# Mutating a nanobody against a Corynebacterium thioredoxin family protein

Target, a thioredoxin family protein from Corynebacterium: MKQVELMVRATCGSCERVAAQIAPVVEQCGAQLTLVDVDASPSLNAEFGDRVPVVVIDGEEFACWEVDNADLAEALSE

Starting nanobody: QVQLQQSGGGLVQAGGSLRLSCAASGRTFSNKAMGWFRQAPGKEREFVGGISSRGGRTTYADSVRGRFTISRDDAKATVYLQMNSLKPEDTAVYYCATPTGSYYSGRSPVKVIWGQGTQVTVSS

Folding the sequences together gives this model.
Amino acid sequence: MKQVELMVRATCGSCERVAAQIAPVVEQCGAQLTLVDVDASPSLNAEFGDRVPVVVIDGEEFACWEVDNADLAEALSE
Amino acid sequence: QVQLQQSGGGLVQAGGSLRLSCAASGRTFSNKAMGWFRQAPGKEREFVGGISSRGGRTTYADSVRGRFTISRDDAKATVYLQMNSLKPEDTAVYYCATPTGSYYSGRSPVKVIWGQGTQVTVSS
């Protein structure tokens, strides 16, 4: 089962919109989606804080800012 | 637990307009990001557009950009999909959906809450 992490911040309005966009695809593909608050960790904030939202699949960055649902579904089917 | 109650929809001639509503009920549930999806018979469910929890920032699928508008009324805990210049290919069951989870609690698993679906039929 693939693990999808969405790197987010509480102050990021587009993060919530992207979560609403991708969550159904992640669910439909049998993967698990987790929101990861980058402000809870100095190292995550340093790596992702200026680039949220960031989609990470099984530890590898897949996309940032905007995501194509068809591309995401294809990646989760591999 | 949040429930999403959809309303609106129906039959309309090509070129016409409809407005769909998606209201959160059961528990007080305001300021959530919301996505609109649609599924035509025999096709995969596809993303139509979404709106952020704050500021009302929106995004749209290319097939509806310029014709559909998403807005929200936070006092009523309701999100709207205004559909203009409707085409027969817009015929589908339309769903609203919202993810669960917290954006400030470290790690938060996400589940999807779906509305019940609303039929839109566009005749030529």

The site spans a target helix carrying Glu16 through Glu27, a strand from Gln32 to Asp37, and nearby Glu5 and Ala10. The nanobody's CDR3 loop pairs backbone to backbone with the strand, while all three CDRs and some framework residues meet the helix. Numbering is sequential along each chain.

Every structure here is a computer model, and every outcome is calculated from those models rather than measured. Each candidate mutates the incumbent, the best binder design so far, and is compared with it.

## Glycine in place of Pro99

What happens when CDR3 trades a rigid ring for flexibility?

Result: The predicted effect is strongly negative. Pro99 rests against target Ala19 and Ala20, whereas the glycine candidate has no reliable pose. Glycine probably leaves this nonpolar patch uncovered and loosens the loop.

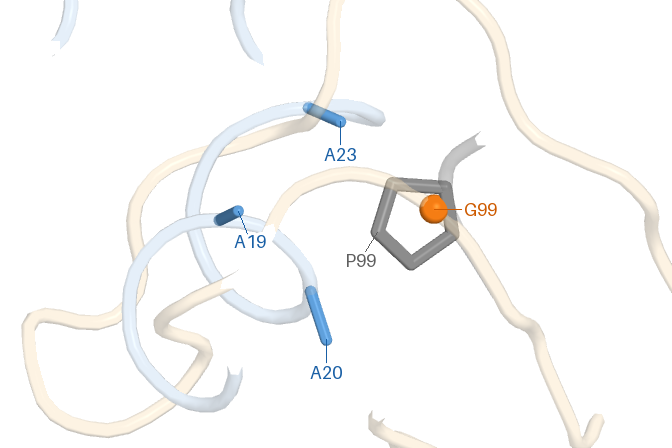
Glycine in place of Pro99, overlaid on the earlier pose by target Ala19, Ala20 and Ala23, with the old side chain gray, the new orange and the target blue. Here and below, any dashes link polar atoms that lie close in one sampled model; only those that persist from model to model count as bonds in the text.

## Aspartate in place of Asn31, isoleucine in place of Pro99

How do an acid in CDR1 and a branched hydrocarbon in CDR3 fare?

Result: This candidate is expected to be a much stronger binder and becomes the incumbent. Residue 31 only grazes target Glu16, before and after. Ile99 covers target Ala19 and Ala20 as proline did, perhaps more snugly, though neither mutation can be credited alone.

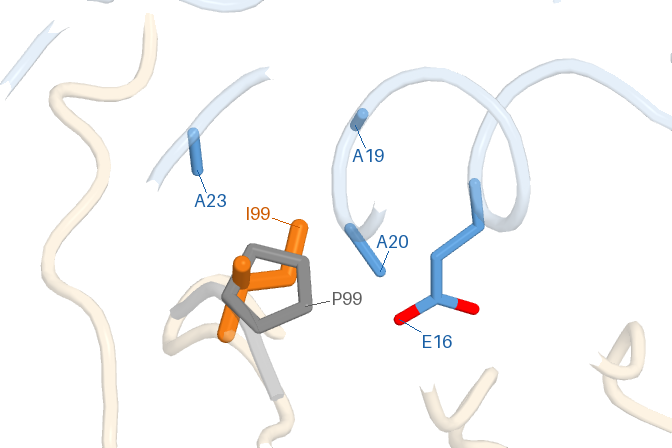
Isoleucine in place of Pro99, by target Glu16, Ala19, Ala20 and Ala23.

## Valine in place of Ser105

Can this small polar CDR3 residue turn hydrophobic?

Result: The predicted effect is negative. Ser105 brushes target Asp37, but valine finds no lasting partner, although binder Tyr103 gains target Val8. A hydroxyl may suit this exposed spot better.

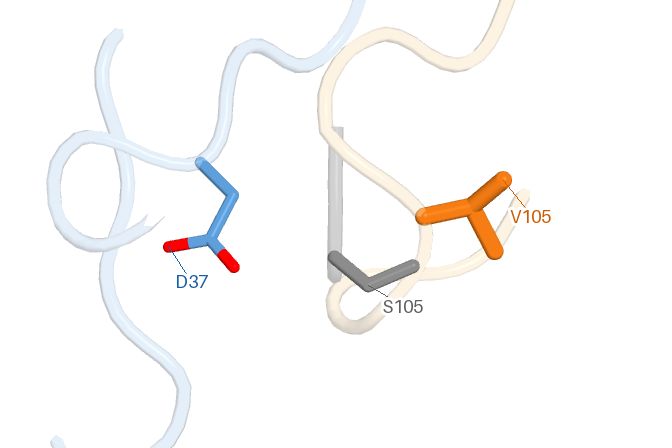
Valine in place of Ser105, by target Asp37.

## Phenylalanine in place of Tyr104

Does this CDR3 ring need its hydroxyl?

Result: A weaker binder is expected. Tyr104 skims target Asp37; phenylalanine lies against target Ala10, and binder Tyr103 gains target Val8, Arg9 and Ala10. These added contacts leave the decline unexplained.

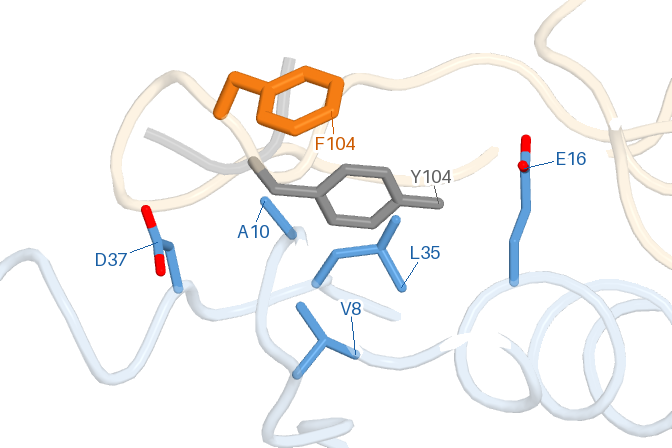
Phenylalanine in place of Tyr104, by target Val8, Ala10, Glu16, Leu35 and Asp37.

## Arginine in place of Gly106, histidine in place of Arg107

Can CDR3 shift its positive charge by one position?

Result: The predicted effect is sharply negative, and no convincing pose emerges. In the incumbent, Gly106 hydrogen-bonds backbone to backbone with target Asp37, while Arg107 forms a salt bridge with target Glu5 and lies over Thr34 and Val36. Histidine, shorter and mostly neutral, probably cannot replace that bridge, but either mutation could be responsible.

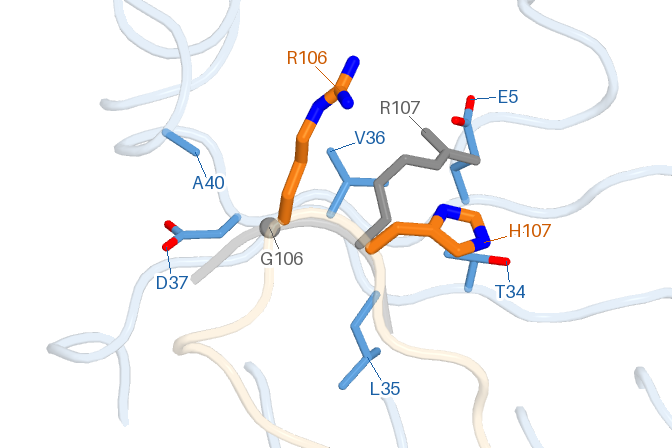
Arginine in place of Gly106 and histidine in place of Arg107, by target Glu5, Thr34, Val36 and Asp37.

## Tyrosine in place of Arg107, leucine in place of Val112

What about an aromatic ring and a longer hydrocarbon in CDR3?

Result: The expectation is a far weaker binder, with no dependable pose. Tyrosine lacks the charge that pairs with target Glu5. Leucine may also crowd the spot where Val112 fits against target Ala23, Pro24 and Glu27.

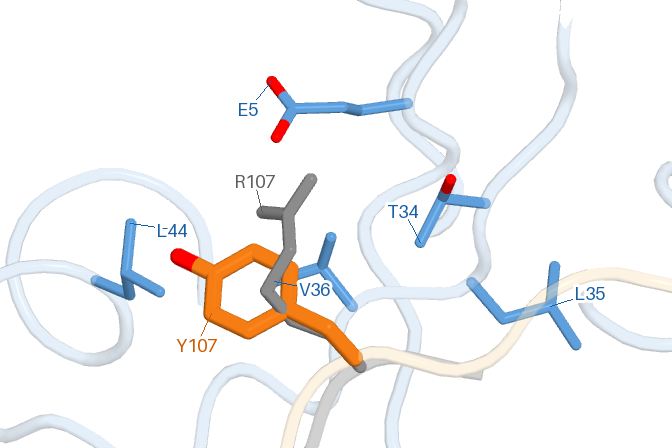
Tyrosine in place of Arg107, by target Glu5, Thr34, Leu35 and Val36.

## Serine in place of Arg57

What follows when a long, charged CDR2 residue becomes short and neutral?

Result: The predicted effect is positive, making this the incumbent. Arg57 hardly reaches target Arg17, whereas serine hydrogen-bonds to it. The mutation plausibly both supplies an acceptor and relieves repulsion between positive charges.

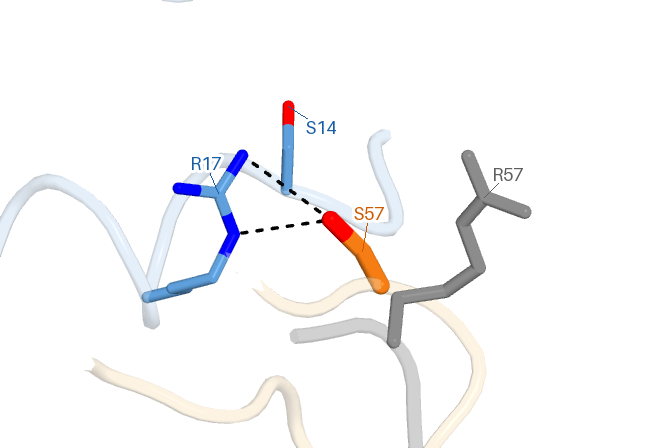
Serine in place of Arg57, by target Ser14 and Arg17.

## Glutamate in place of Ala33, tyrosine in place of Ile51

Do CDR1 and CDR2 accept these larger side chains?

Result: This candidate is expected to bind much more weakly. Ala33 nestles against target Glu16 and Arg17; glutamate brings its negative charge close to Glu16, a likely penalty. Tyr51 loses isoleucine's faint touch on target Arg17. Elsewhere, binder Phe37 leaves target Gln21, and gains such as a hydrogen bond from binder Glu44 to target Gln28 do not compensate.

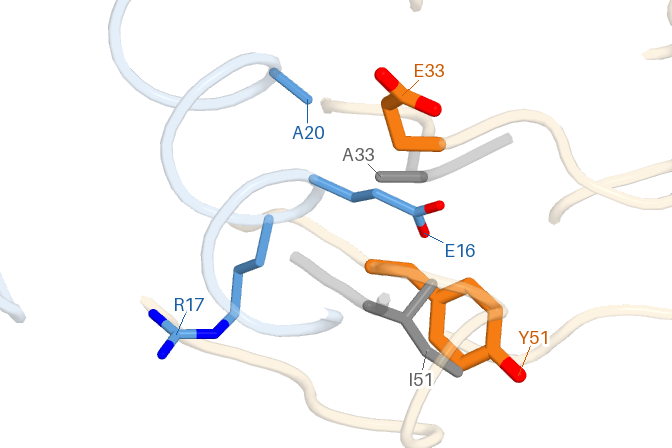
Glutamate in place of Ala33 and tyrosine in place of Ile51, by target Glu16, Arg17 and Ala20.

## Arginine in place of Ser57, proline in place of Ile99 and Gly101

How do two reversions combine with a stiffer CDR3?

Result: The predicted effect is heavily negative. Arg57 gives up the hydrogen bond to target Arg17, undoing an earlier gain. Pro99 still meets target Ala19 and Ala20, and residue 101 remains marginal to target Leu35, so the prolines' share is unclear.

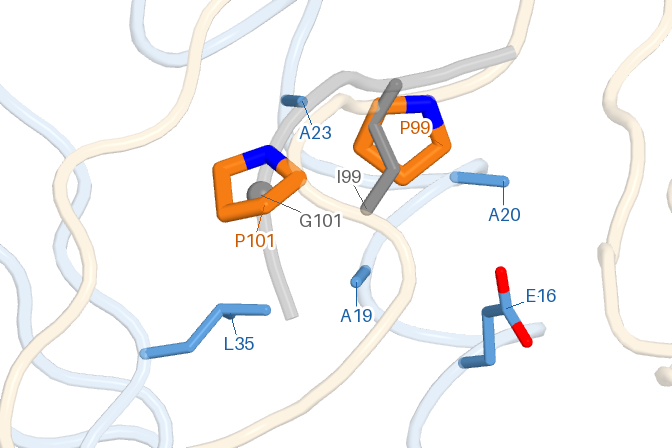
Proline in place of Ile99 and Gly101, by target Ala19, Ala20 and Leu35.

## Phenylalanine in place of Tyr104, alongside Ser57

What does this mutation do in the current incumbent?

Result: Again, a weaker binder is expected. Neither ring holds a steady contact with the target here, so the contacts offer no explanation.

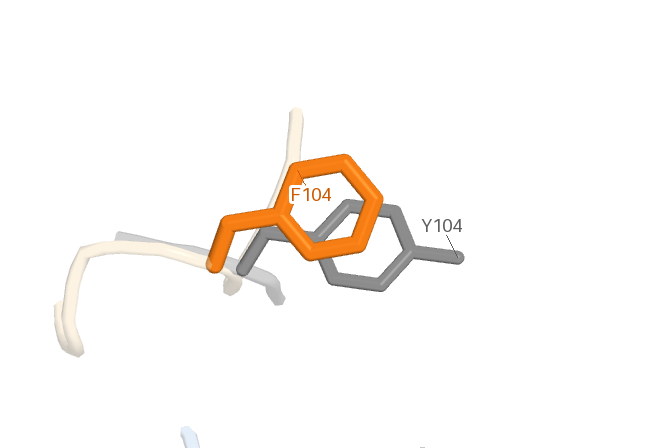
Phenylalanine in place of Tyr104, with no target residue near enough to draw.

## Phenylalanine in place of Tyr103 and Gly106

How does CDR3 respond to two phenylalanines?

Result: The predicted effect is about neutral, so the incumbent stays. Residue 103 keeps target Val8 and exchanges Ala10 and Asp37 for Cys15, Glu16 and Leu35. Phe106 retains the backbone bond to target Asp37 and adds Ala40, Ser41 and Leu44, while binder Ala33 loses target Arg17. Position 106 appears to have room for bulk.

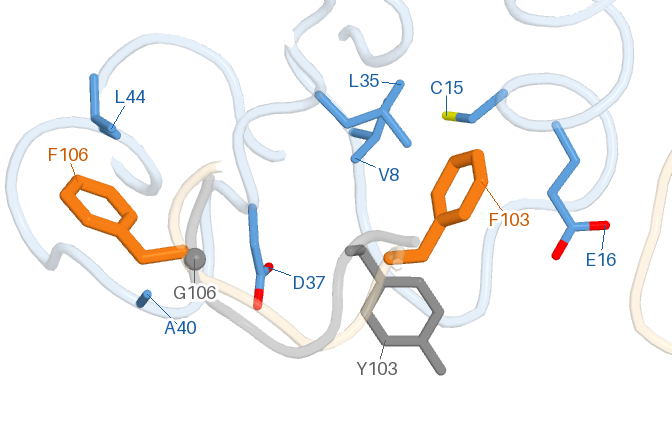
Phenylalanine in place of Tyr103 and Gly106, by target Val8, Cys15, Leu35, Asp37, Ala40 and Leu44.

## Alanine in place of Ser57, leucine in place of Ser108

Can these CDR2 and CDR3 serines become nonpolar?

Result: A much weaker binder is predicted. Alanine cannot make serine's hydrogen bond to target Arg17, the clearest loss. Leu108 keeps the backbone bond to target Leu35, though its side chain may carry a cost too.

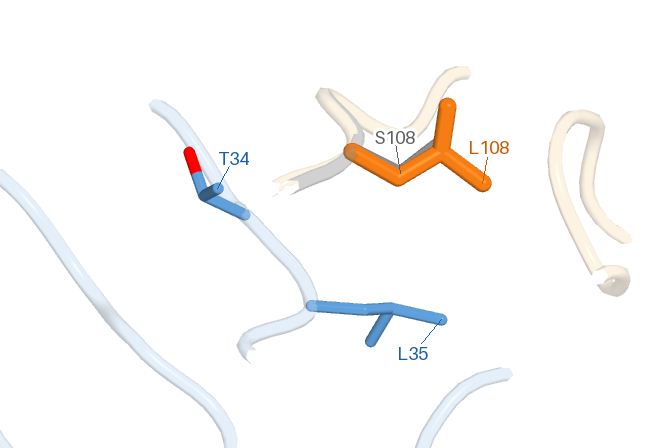
Leucine in place of Ser108, by target Thr34 and Leu35.

## Leucine in place of Val110, phenylalanine in place of Val112

What if both CDR3 valines grow?

Result: The predicted effect is strongly negative, and the pose becomes uncertain. Val110 bonds to the backbone of target Leu33 and sits against Leu33 and Leu35, while Val112 meets the target helix. Larger side chains may overfill this space between strand and helix.

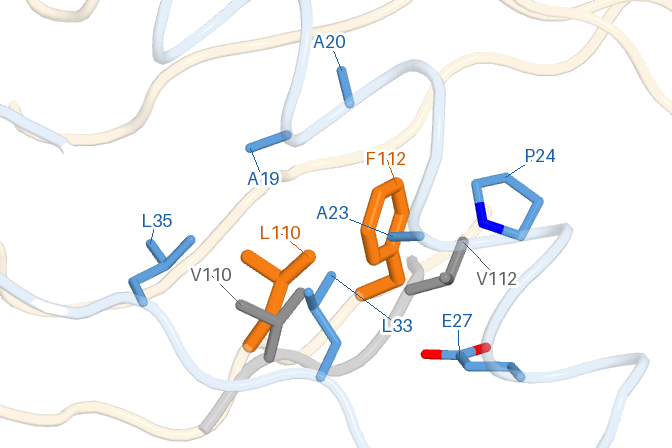
Leucine in place of Val110 and phenylalanine in place of Val112, by target Ala23, Pro24, Glu27, Leu33 and Leu35.

## Isoleucine in place of Val110

How much does one extra carbon matter?

Result: This candidate is expected to be a far weaker binder. Isoleucine keeps valine's backbone bond and its contacts with target Leu33 and Leu35, but binder Ala33 loses target Arg17. The contacts hardly explain so large a drop; a tight fit that nudges the binder aside is one possibility.

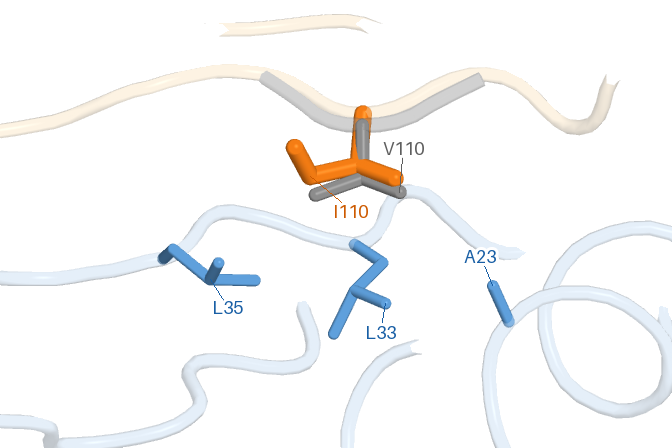
Isoleucine in place of Val110, by target Ala23, Leu33 and Leu35.

## Aspartate in place of Gly50, tyrosine in place of Gly106 and Val110

What do an acid in CDR2 and two rings in CDR3 bring?

Result: The predicted effect is severely negative, with no trustworthy pose. In the incumbent, Gly50 lies just within reach of target Arg17, and the other two residues pair with the target strand. Tyr110 is a reasonable suspect, since position 106 has accepted a ring while 110 suffers even from isoleucine.

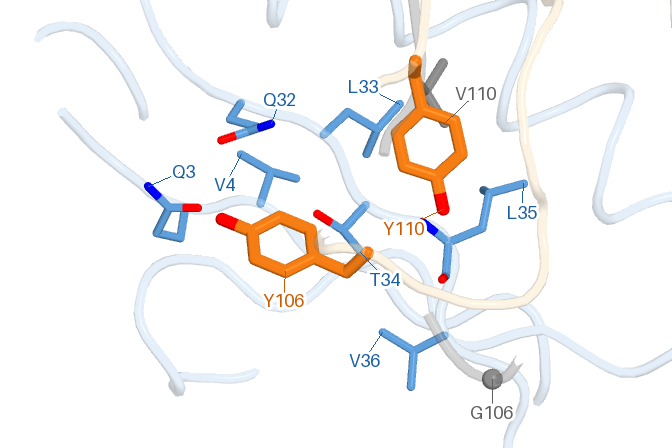
Tyrosine in place of Gly106 and Val110, overlaid on the earlier pose by target Gln32 through Val36.

## Arginine in place of Val112

Does a long, positive side chain suit the end of CDR3?

Result: Much weaker binding is expected, and the model settles on no firm pose. Although target Glu27 offers an opposite charge, valine also lies against target Ala23 and Pro24. That nonpolar surface probably needs something compact and uncharged.

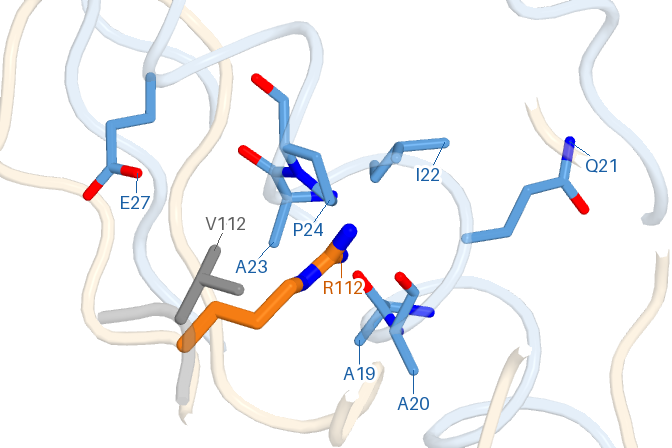
Arginine in place of Val112, overlaid on the earlier pose by target Ala23, Pro24 and Glu27.

## Proline in place of Ile99, threonine in place of Gly106

How does the original proline fare with a threonine further along CDR3?

Result: The predicted effect is strongly negative. Pro99 keeps target Ala19 and Ala20, and Thr106 keeps the bond to target Asp37 while adding Ala40. Binder Ala33 loses target Arg17, though other contacts appear. Both returns to Pro99 accompany large declines, which suggests that isoleucine matters without isolating it.

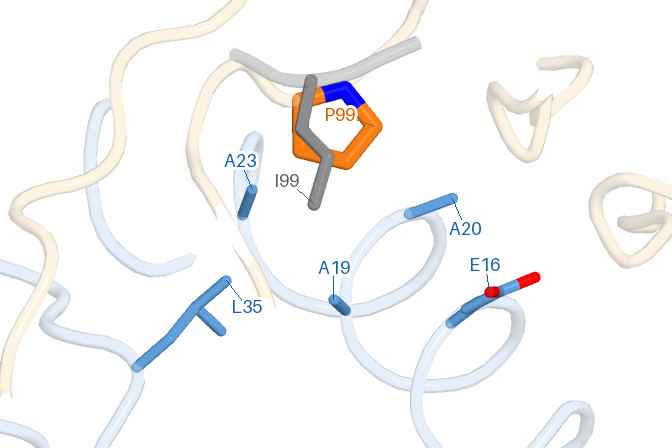
Proline in place of Ile99, by target Glu16, Ala19, Ala20 and Ala23.

## Proline in place of Gly101, phenylalanine in place of Tyr104, threonine in place of Ser108

What do these three CDR3 mutations do together?

Result: A stronger binder is expected, and it becomes the incumbent. Residue 104, previously without a steady partner, now lies against target Arg9, Ala10 and Leu35. Pro101 loses glycine's slight touch on target Leu35, and Thr108 preserves the backbone bond to it. Because Phe104 alone is unfavorable, its companions may shape the loop to seat the ring, but the gain belongs to the combination.

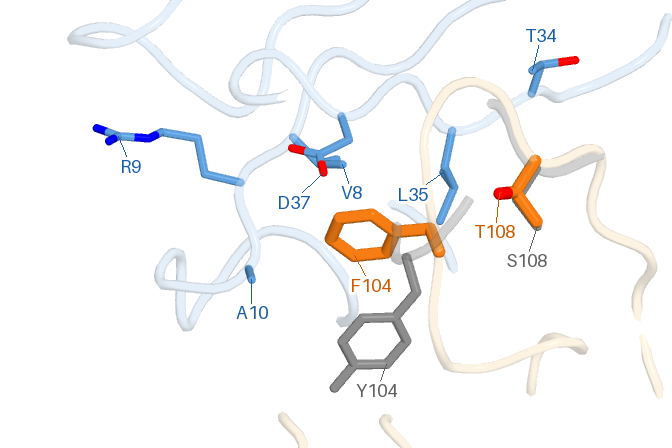
Phenylalanine in place of Tyr104 and threonine in place of Ser108, by target Arg9, Ala10, Thr34 and Leu35.

## Glutamine in place of Thr108, isoleucine in place of Val110

Does this version of CDR3 accept two longer side chains?

Result: The predicted effect is negative. The backbone bonds to target Leu35 and Leu33 survive, but residue 110 no longer shows its hydrogen bond to target Gln32. This fits isoleucine's earlier cost, though glutamine may contribute.

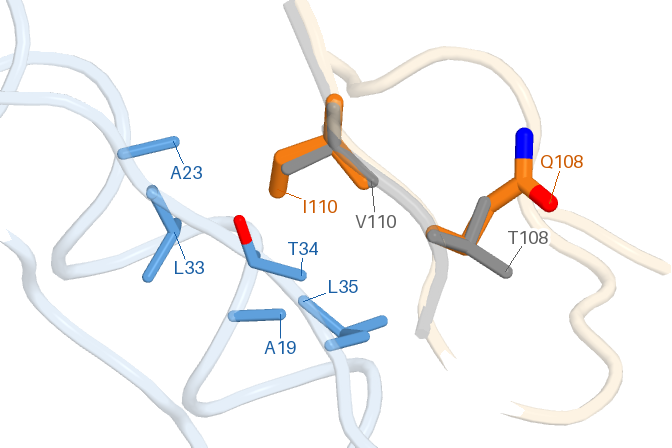
Glutamine in place of Thr108 and isoleucine in place of Val110, by target Ala23, Leu33, Thr34 and Leu35.

## The overall best design

The best design carries Asp31, Ser57, Ile99, Pro101, Phe104 and Thr108. Its interface is modelled with confidence, and it is expected to bind much more strongly than the starting nanobody.

Final sequence: QVQLQQSGGGLVQAGGSLRLSCAASGRTFSDKAMGWFRQAPGKEREFVGGISSRGGSTTYADSVRGRFTISRDDAKATVYLQMNSLKPEDTAVYYCATITPSYFSGRTPVKVIWGQGTQVTVSS

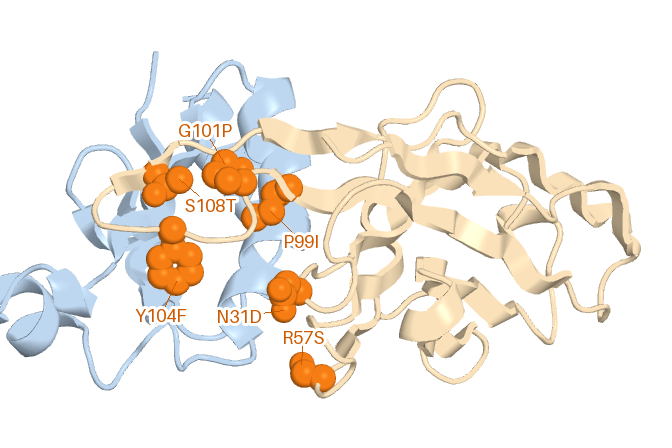
The final complex, with the target pale blue, the binder pale orange and the mutated side chains as orange spheres.

## What this target wants from a binder

Along the target strand, the predictions favor backbone pairing from binder positions 106, 108 and 110 to target Asp37, Leu35 and Leu33, with Arg107 bridging to target Glu5. Position 106 can accommodate a ring, without clear benefit. Valine is preferred at both 110 and 112, where every candidate with a larger residue declines.

Along the helix, they favor a small, uncharged Ala33 beside target Glu16, a short hydrogen-bonding Ser57 for target Arg17, and hydrophobic Ile99 over target Ala19. Framework Phe37, Phe47 and Trp114, never mutated here, cover target Gln21 and Pro24. Phe104 against target Arg9, Ala10 and Leu35 is favored only in company with Pro101 and Thr108.

The predictions argue against like charges near target Glu16 or Arg17, glycine at binder position 99, valine at 105, and extra bulk between the target's strand and helix, even when that bulk preserves the local contacts.